Our target was a polyketide cyclase from Pseudomonadota, or possibly one domain of it: MSKAYYSAVLNSPVDHVWNLIRDFNDYPKYIDGVSESRIEDDKRGDETGAVRRFCYGGTWIRQRLTTHSDDRHSFSYAGMDKFPYPMEAERVPAAIDYSGTLNLAPVTEGNLTFVEWFVEFDCPSEDVAPWHDLLMQLIPQWVGSLGRAAEAR

We started from this 68-residue minibinder: MLIKDEDVNGTIVVEDADGRTVEERPISDFDSDEEVIQLLAFYVLDGYDVNVPDLADGSIRATVRPRR

The two are predicted to dock like this:
Amino acid sequence: MSKAYYSAVLNSPVDHVWNLIRDFNDYPKYIDGVSESRIEDDKRGDETGAVRRFCYGGTWIRQRLTTHSDDRHSFSYAGMDKFPYPMEAERVPAAIDYSGTLNLAPVTEGNLTFVEWFVEFDCPSEDVAPWHDLLMQLIPQWVGSLGRAAEAR
Amino acid sequence: MLIKDEDVNGTIVVEDADGRTVEERPISDFDSDEEVIQLLAFYVLDGYDVNVPDLADGSIRATVRPRR
């Protein structure tokens, strides 16, 4: 199991950021490139086991909410399908099994938010470097989008 | 606090406007995760961009760059 990790300090209070992300179905509100999301079952977006189906860059993706805690300002999810490498290459890396985790912590001085977002993934060892490189381009974009959305509201 | 897992090494790299490193400090120089996070927050409030990616070897490199 490999890991791609990113964190940042967002210019918004922690409860504001949490309220923006705590509903698993609210992905389009804070991630640029997510155009639509639906919960596929009767579960709420803060209830573990909920499955979101969303469109990212024209591709439909399904993820299951695996952990959720308002007290810890934390949730995690797992992809229900392998995620295909989205770019052309001489040797295209294998599709990955993956999970993601978002954690928020308050930064008392300044009333800001420390956010971390990491993705754990499984693939053949030769594919780890290209996947890690791609995720280290994507996750910072996702966190940047979250920060902008939090400031806009 | 996941950036401060005891098995993860890290550095804080401060850059000038030209992208040159002006300071590099191991995260282990700090007494706690909270101290590091508060330092990064002070940079954000003072007009810097802060990015905290991992590297391919699993170590953390927090970069502090003047905001454009």
């Amino acid at each position: 199991m490999s890991k791609a990790y990113y964190s940042a300090v967002l210019n918004s209070p922690v409860d504001h950021v949490w309220n923006l992300i705590r509903d698993f179905n609210d992905y389009p509100k804070y991630i640029d490139g997510v155009s639509e999301s639906r919960i596929e079952d009767d579960k709420r977006g803060d209830e573990t086991g909920a499955v979101r189906r969303f469109c990212y860059g024209g591709t439909w993706i399904r993820q299951r909410l695996t952990t959720h805690s308002d007290d810890r300002h934390s949730f995690s999810y797992a992809g229900m399908d392998k995620f295909p490498y989205p770019m052309e290459a001489e040797r295209v890396p294998a599709a990955i099994d993956y999970s993601g985790t978002l954690n928020l912590a308050p930064v008392t001085e300044g009333n800001l938010t420390f956010v971390e977002w990491f993705v754990e993934f499984d693939c053949p060892s030769e594919d780890v470097a290209p996947w890690h490189d791609l995720l280290m381009q994507l996750i910072p974009q996702w966190v940047g989008s979250l920060g902008r959305a939090a400031e806009a509201r | 606090m996941l950036i401060k897992d005891e098995d993860v090494n890290g550095t804080i790299v401060v850059e000038d406007a030209d992208g040159r490193t002006v300071e590099e400090r191991p995260i282990s120089d700090f007494d706690s995760d909270e101290e590091v996070i508060q330092l990064l927050a002070f940079y954000v409030l003072d007009g810097y961009d802060v990015n905290v990616p991992d590297l391919a070897d699993g170590s953390i490199r927090a970069t502090v760059r003047p905001r454009r």

The site centred on the target's strands, which carry Lys3 to Val9, Asn103 to Val107 and Leu112 to Phe118. Around them lay loop residues such as Asn11 and Glu109, and a helical stretch including Ala129, His132 and Met136.

Every structure and every effect on binding here was computed, and none was measured. Each design made one change to the running best. At first that was the starting sequence, which the model could not place confidently on the target.

We began in the binder's third strand with p.Asp54Ile, and predicted binding was reduced. An acidic side chain had given way to a branched hydrocarbon, but neither version had a reliable pose, so there were no contacts to explain the difference. The starting sequence stayed.

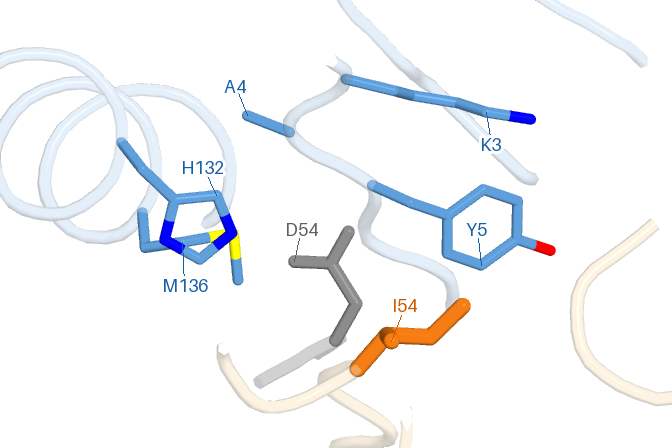
The site of p.Asp54Ile with target Tyr5, His132 and Met136; in the close-ups, the old side chain is gray, the new one orange and the target's residues blue. Each close-up shows one of several predicted models, with close polar atoms joined by dashes; some don't hold up in repeat predictions, and the text doesn't count them.

Next came p.Val44His, in the binder's first helix, which gave a far better predicted binder. The model now settled on a pose, with His44 lying against target Val9 and hydrogen bonding to target Asn11. Valine offers only hydrocarbon, whereas histidine has both a flat face and polar nitrogens, which plausibly suited a spot where nonpolar and polar residues meet. This became the running best.

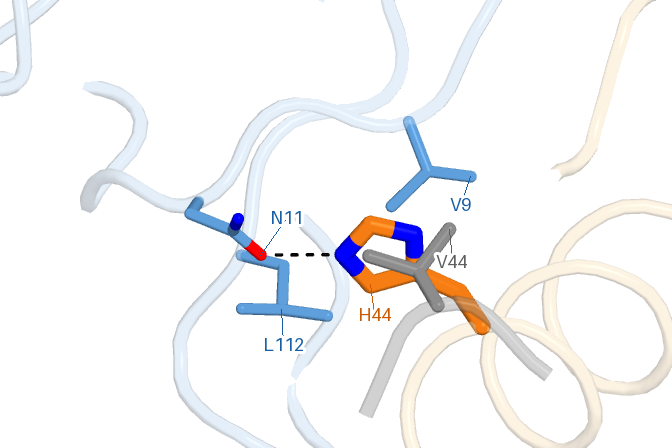
The change p.Val44His, with target Val9, Asn11 and Leu112.

With p.Ile60Val, in the fourth strand, predicted binding was sharply reduced. Both isoleucine and valine rested against target Tyr5, so the contacts alone did not account for the drop. Valine is one carbon shorter and may have covered the ring less well, or supported the binder's own fold less well. We kept Ile60.

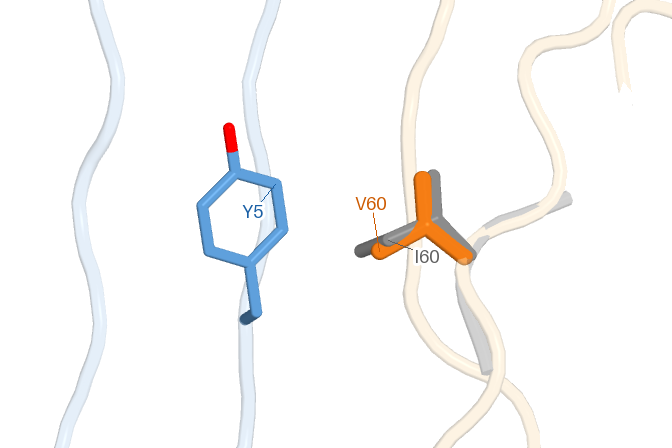
The change p.Ile60Val, with target Tyr5.

Back in the helix, p.Ile37Gln made a much poorer predicted binder. Ile37 had packed against target Phe114, and with glutamine the model no longer found a dependable pose. The likely difficulty was putting a polar amide, which needs hydrogen-bond partners, against a hydrophobic ring.

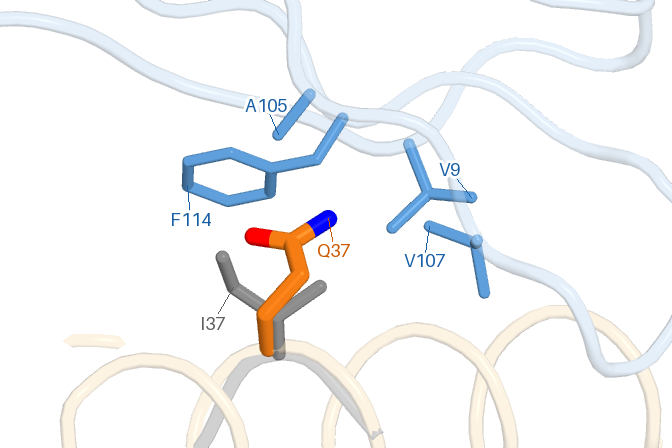
The p.Ile37Gln variant laid onto the earlier pose, with target Val9, Ala105, Val107 and Phe114.

The change p.Asn51Asp, in the third strand, greatly reduced predicted binding. Asn51 had both touched and hydrogen bonded to target Tyr6; with aspartate, the placement became uncertain. These side chains have nearly the same shape, so I would suspect the added negative charge or the loss of the amide's ability to donate a hydrogen bond.

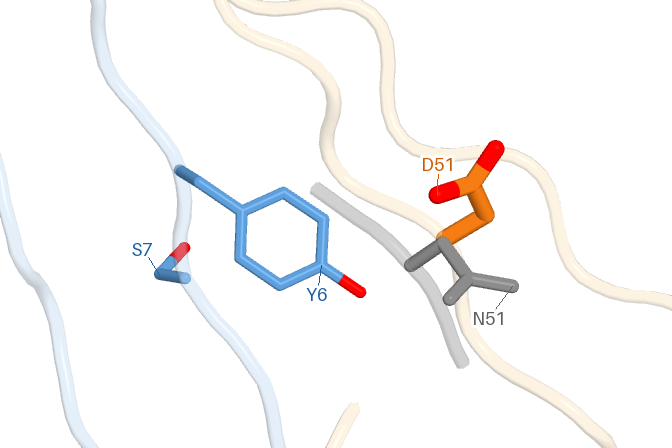
The p.Asn51Asp variant laid onto the earlier pose, with target Tyr6 and Ser7.

In the binder's N-terminal loop we had p.Leu2Met, and the result was a far poorer predicted binder. Leu2 had made a hydrogen bond from its backbone to target Glu116. Methionine kept that bond and also reached target Lys3, Tyr5, Glu116 and Phe118. Notice that touching more of the target did not help, and these contacts left the loss unexplained. Leucine stayed.

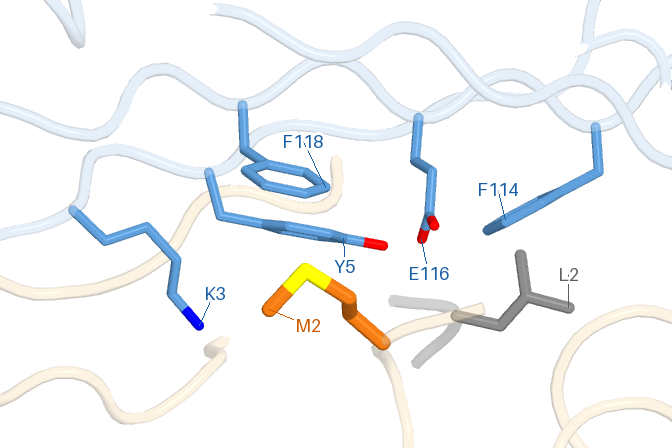
The change p.Leu2Met, with target Lys3, Tyr5, Glu116 and Phe118.

We returned to the helix for p.His44Ser, where predicted binding fell steeply. Serine still touched target Val9, but the hydrogen bond to Asn11 was gone. Although serine is polar, it was probably too short to span the gap that histidine had bridged.

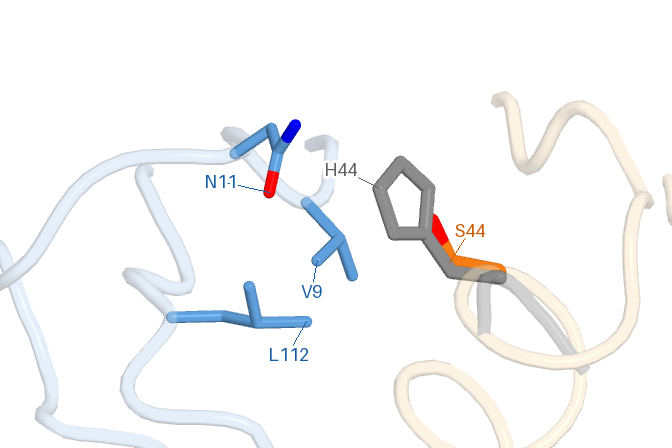
The change p.His44Ser, with target Val9, Asn11 and Leu112.

One residue along, p.Leu45Pro left predicted binding greatly reduced. Leu45 had nestled against target Glu109, Gly110 and Leu112, and the proline design could not be placed with confidence. Proline both removes that long side chain and lacks the backbone NH that a helix uses, so packing and helix shape may each have suffered.

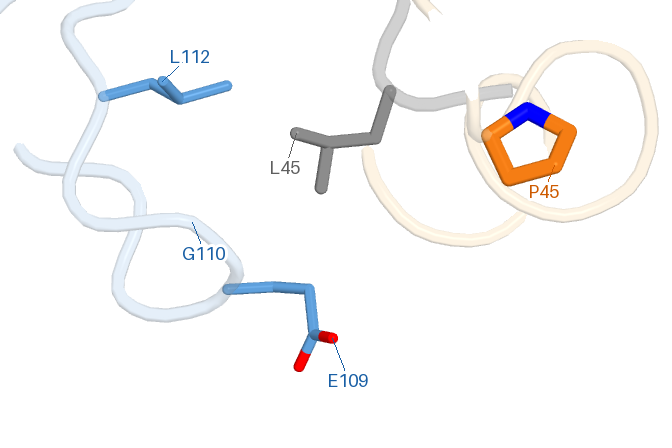
The p.Leu45Pro variant laid onto the earlier pose, with target Glu109, Gly110 and Leu112.

Then came p.Asp54Leu, a much poorer predicted binder than the running best. Asp54 had lain against target Ala4, Tyr5 and His132. Its backbone paired with that of Tyr5, and its side chain hydrogen bonded to both the Tyr5 backbone and His132.

Leucine kept the backbone pairing, touched Lys3 and Tyr5, and bonded to His132 through its own backbone. It could not replace the carboxylate's hydrogen bonds, however, which was the probable cost.

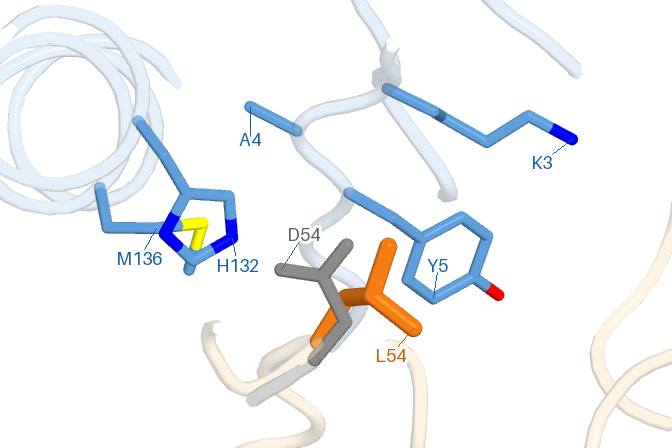
The change p.Asp54Leu, with target Lys3, Ala4, Tyr5 and His132.

For p.Ala41Asp, in the helix, predicted binding was heavily reduced. The methyl group of Ala41 had sat against target Val107, and aspartate left the model without a settled pose. A larger, charged group would presumably have been crowded there and cut off from water.

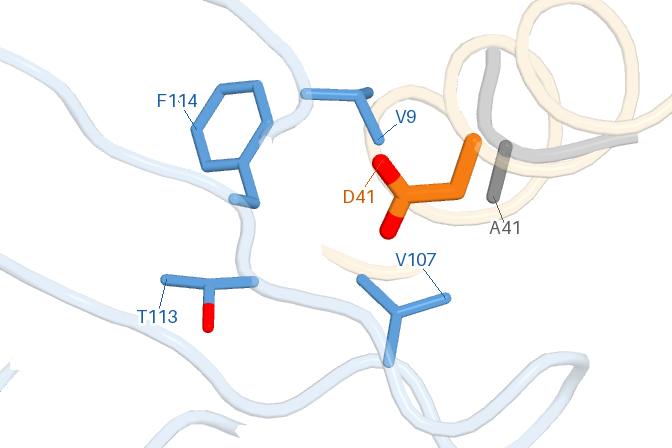
The p.Ala41Asp variant laid onto the earlier pose, with target Val9, Val107 and Phe114.

The design carrying p.Asp54Phe was a far poorer predicted binder. Where aspartate had bonded to target Tyr5 and His132, phenylalanine gave no trustworthy pose at all. Isoleucine, leucine and phenylalanine had now each done worse than aspartate here, suggesting that hydrophobic bulk was no substitute for its polar interactions.

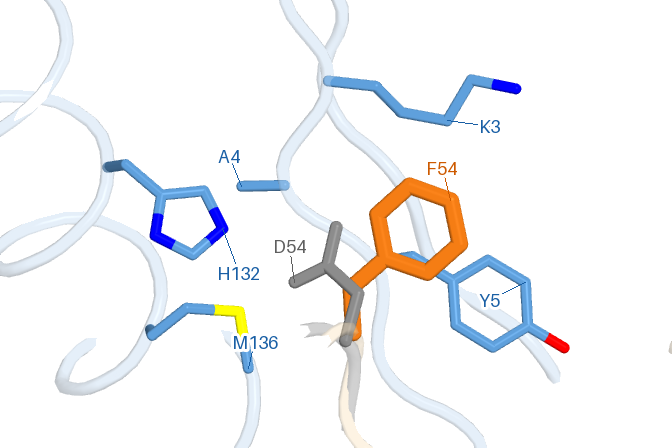
The site of p.Asp54Phe, with target Ala4, Tyr5, His132 and Met136.

Next door in the same strand, p.Pro53Phe improved predicted binding. Like the proline before it, the phenylalanine only grazed target Tyr5, Tyr6 and Met136. The new contacts appeared elsewhere: binder Met1 met target Phe118, and binder Ile3 met Asn103 and Leu104.

The benefit may therefore have been indirect. Replacing proline restores a backbone NH and frees the strand's geometry, which could have let the binder seat itself differently. This design became the running best, carrying His44 and Phe53.

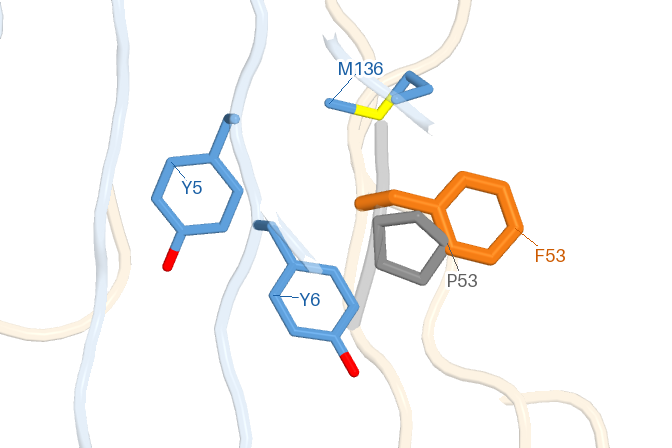
The change p.Pro53Phe, with target Tyr5, Tyr6 and Met136.

In the loop after that strand, p.Ala56Leu yielded a better predicted binder. Alanine had made no lasting contact, whereas leucine reached Ala129 and His132 on the target's helix. The backbone of binder Asp54 also gained a hydrogen bond to His132. The longer hydrophobic side chain apparently covered surface that alanine could not reach, and Leu56 joined His44 and Phe53 in the running best.

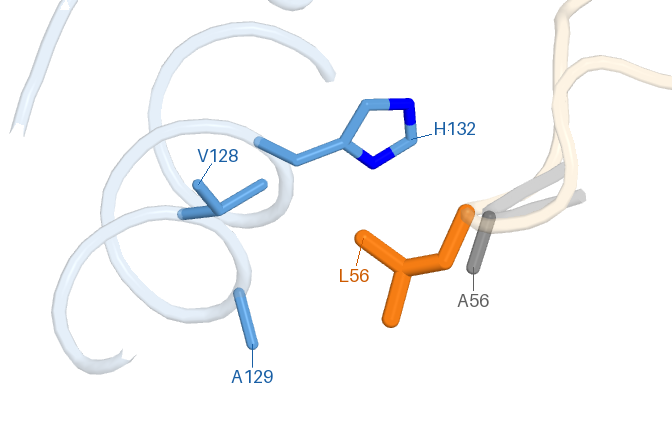
The change p.Ala56Leu, with target Val128, Ala129 and His132.

With p.Val52Pro, in the third strand, predicted binding was reduced. Proline retained valine's packing and backbone hydrogen bond with target Ser7. Elsewhere, binder Phe53 gained Met136, binder Met1 traded Phe118 for Asn103 and Ala105, and binder Ile3 lost Asn103 and Leu104. Proline's rigid ring may have shifted the strand, and the N-terminal loop with it.

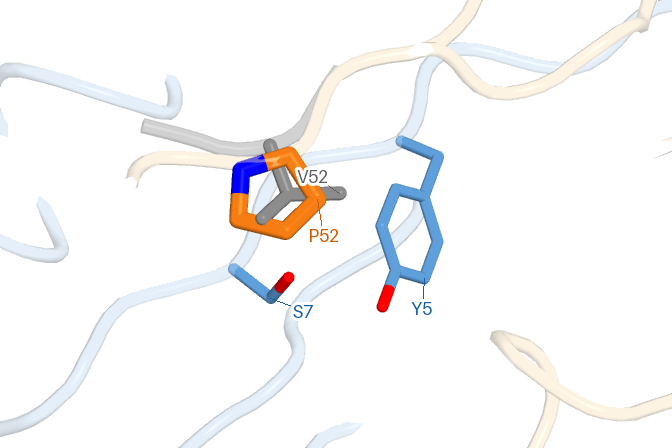
The change p.Val52Pro, with target Tyr5 and Ser7.

At the same position, p.Val52Leu produced a poorer predicted binder. Leucine kept the interactions with target Ser7 and extended to Phe114. Meanwhile, binder Leu2 exchanged Phe114 for packing against Glu116, and Ile3 again came away from Asn103 and Leu104. Both replacements had disturbed that loop, so compact, strand-favoring valine seemed to fit its neighbours best. We retained it.

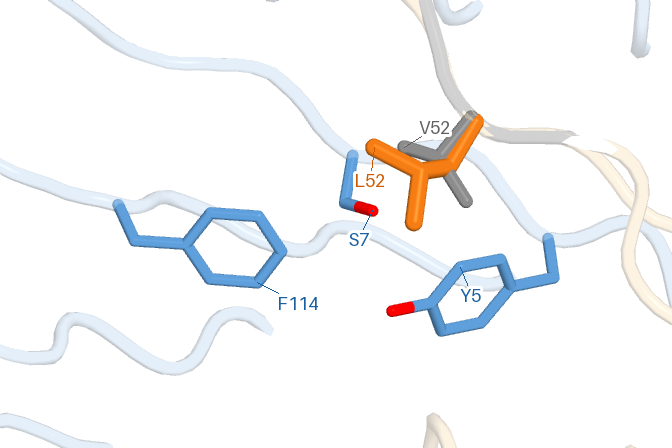
The change p.Val52Leu, with target Tyr5, Ser7 and Phe114.

The helix change p.His44Gln reduced predicted binding. Glutamine preserved the contact with target Val9 and the hydrogen bond to Asn11, and even added a bond to the Val9 backbone. Binder Ala41 gained contact with Val9, while the Asp54 backbone lost its bond to His132.

The local contacts gave no clear reason for the decline. Since valine, serine and glutamine had all fallen short of histidine, its rigid ring may have mattered alongside the hydrogen bond.

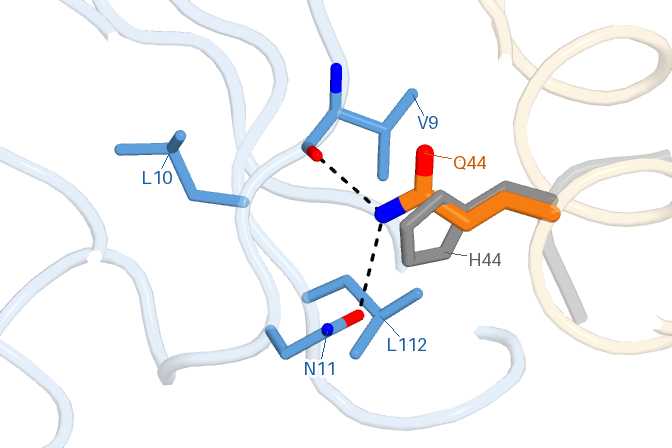
The change p.His44Gln, with target Val9, Leu10 and Asn11.

Beside it, p.Leu45Ala gave a poorer predicted binder. Alanine no longer held leucine's contacts with target Glu109, Gly110 and Leu112. Binder Leu2 picked up Tyr5, but Ile3 lost Asn103, Leu104 and Ala105. Alanine suits a helix well, so this result, unlike the one with proline, pointed more directly to the value of leucine's side chain.

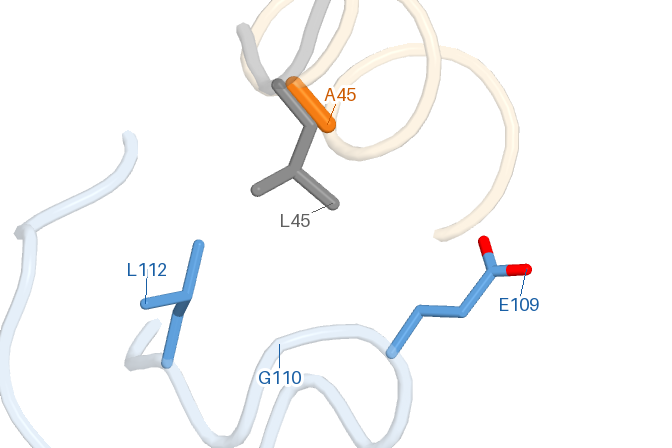
The change p.Leu45Ala, with target Glu109, Gly110 and Leu112.

With p.Ala41Gly, predicted binding was essentially unchanged. Alanine had packed against target Val107, while glycine only brushed Val9 and Val107. The binder's N-terminal loop rearranged: Met1 traded Phe118 for Asn103 and Phe114, Leu2 traded Phe114 for Lys3, and Ile3 lost Asn103. Set beside the aspartate result, this suggested that staying small and uncharged mattered more than the methyl contact. The running best kept alanine.

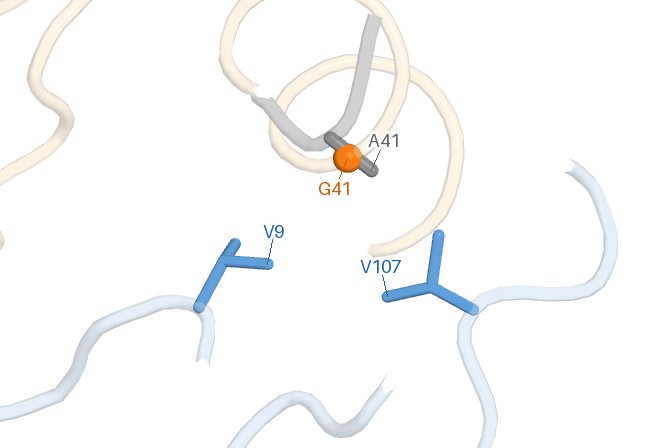
The change p.Ala41Gly, with target Val9 and Val107.

The best design overall thus carried p.Val44His, p.Pro53Phe and p.Ala56Leu. It was a far better predicted binder than the start, with a confidently modelled interface.

Here is its sequence: MLIKDEDVNGTIVVEDADGRTVEERPISDFDSDEEVIQLLAFYHLDGYDVNVFDLLDGSIRATVRPRR

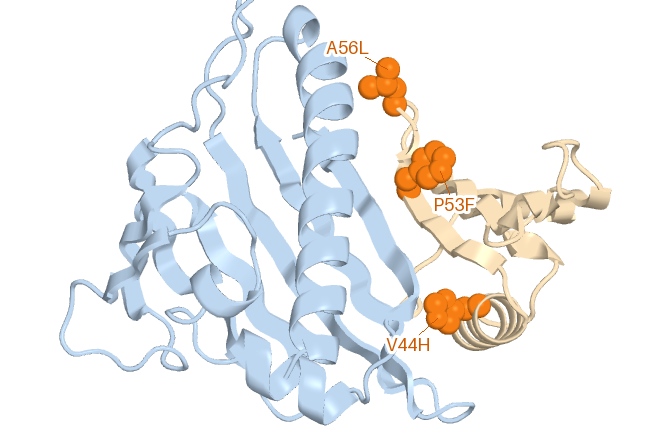
The whole final complex, with the target in pale blue, the binder in pale orange and the side chains that differ from the start as orange spheres.

So what did this target want? Along the binder's helix, the predictions favored hydrophobic Ile37 against target Phe114, a small uncharged residue at 41 facing Val107, and a full-sized leucine at 45 beside Glu109, Gly110 and Leu112. At 44 they favored histidine, which combined packing on Val9 with a hydrogen bond to Asn11.

Along the third strand, they favored backbone pairing with target Tyr5 and Ser7, supported by a neutral amide at 51, compact valine at 52 and the hydrogen-bonding carboxylate of Asp54. Phenylalanine was preferred to proline at 53, perhaps indirectly. Beyond the strand, Leu56 reached the target's helix and Ile60 covered Tyr5. The N-terminal loop held target Glu116 through the backbones of Leu2 and Ile3, with leucine preferred to methionine at 2.

The predictions argued against a polar amide at 37, negative charge at 41 or 51, proline at 45 or 52, hydrophobic replacements at 54, and shorter side chains at 44, 45 or 60. They also warned against judging a change by its new contacts alone, since several designs touched more of the target at the changed position and were still poorer predicted binders.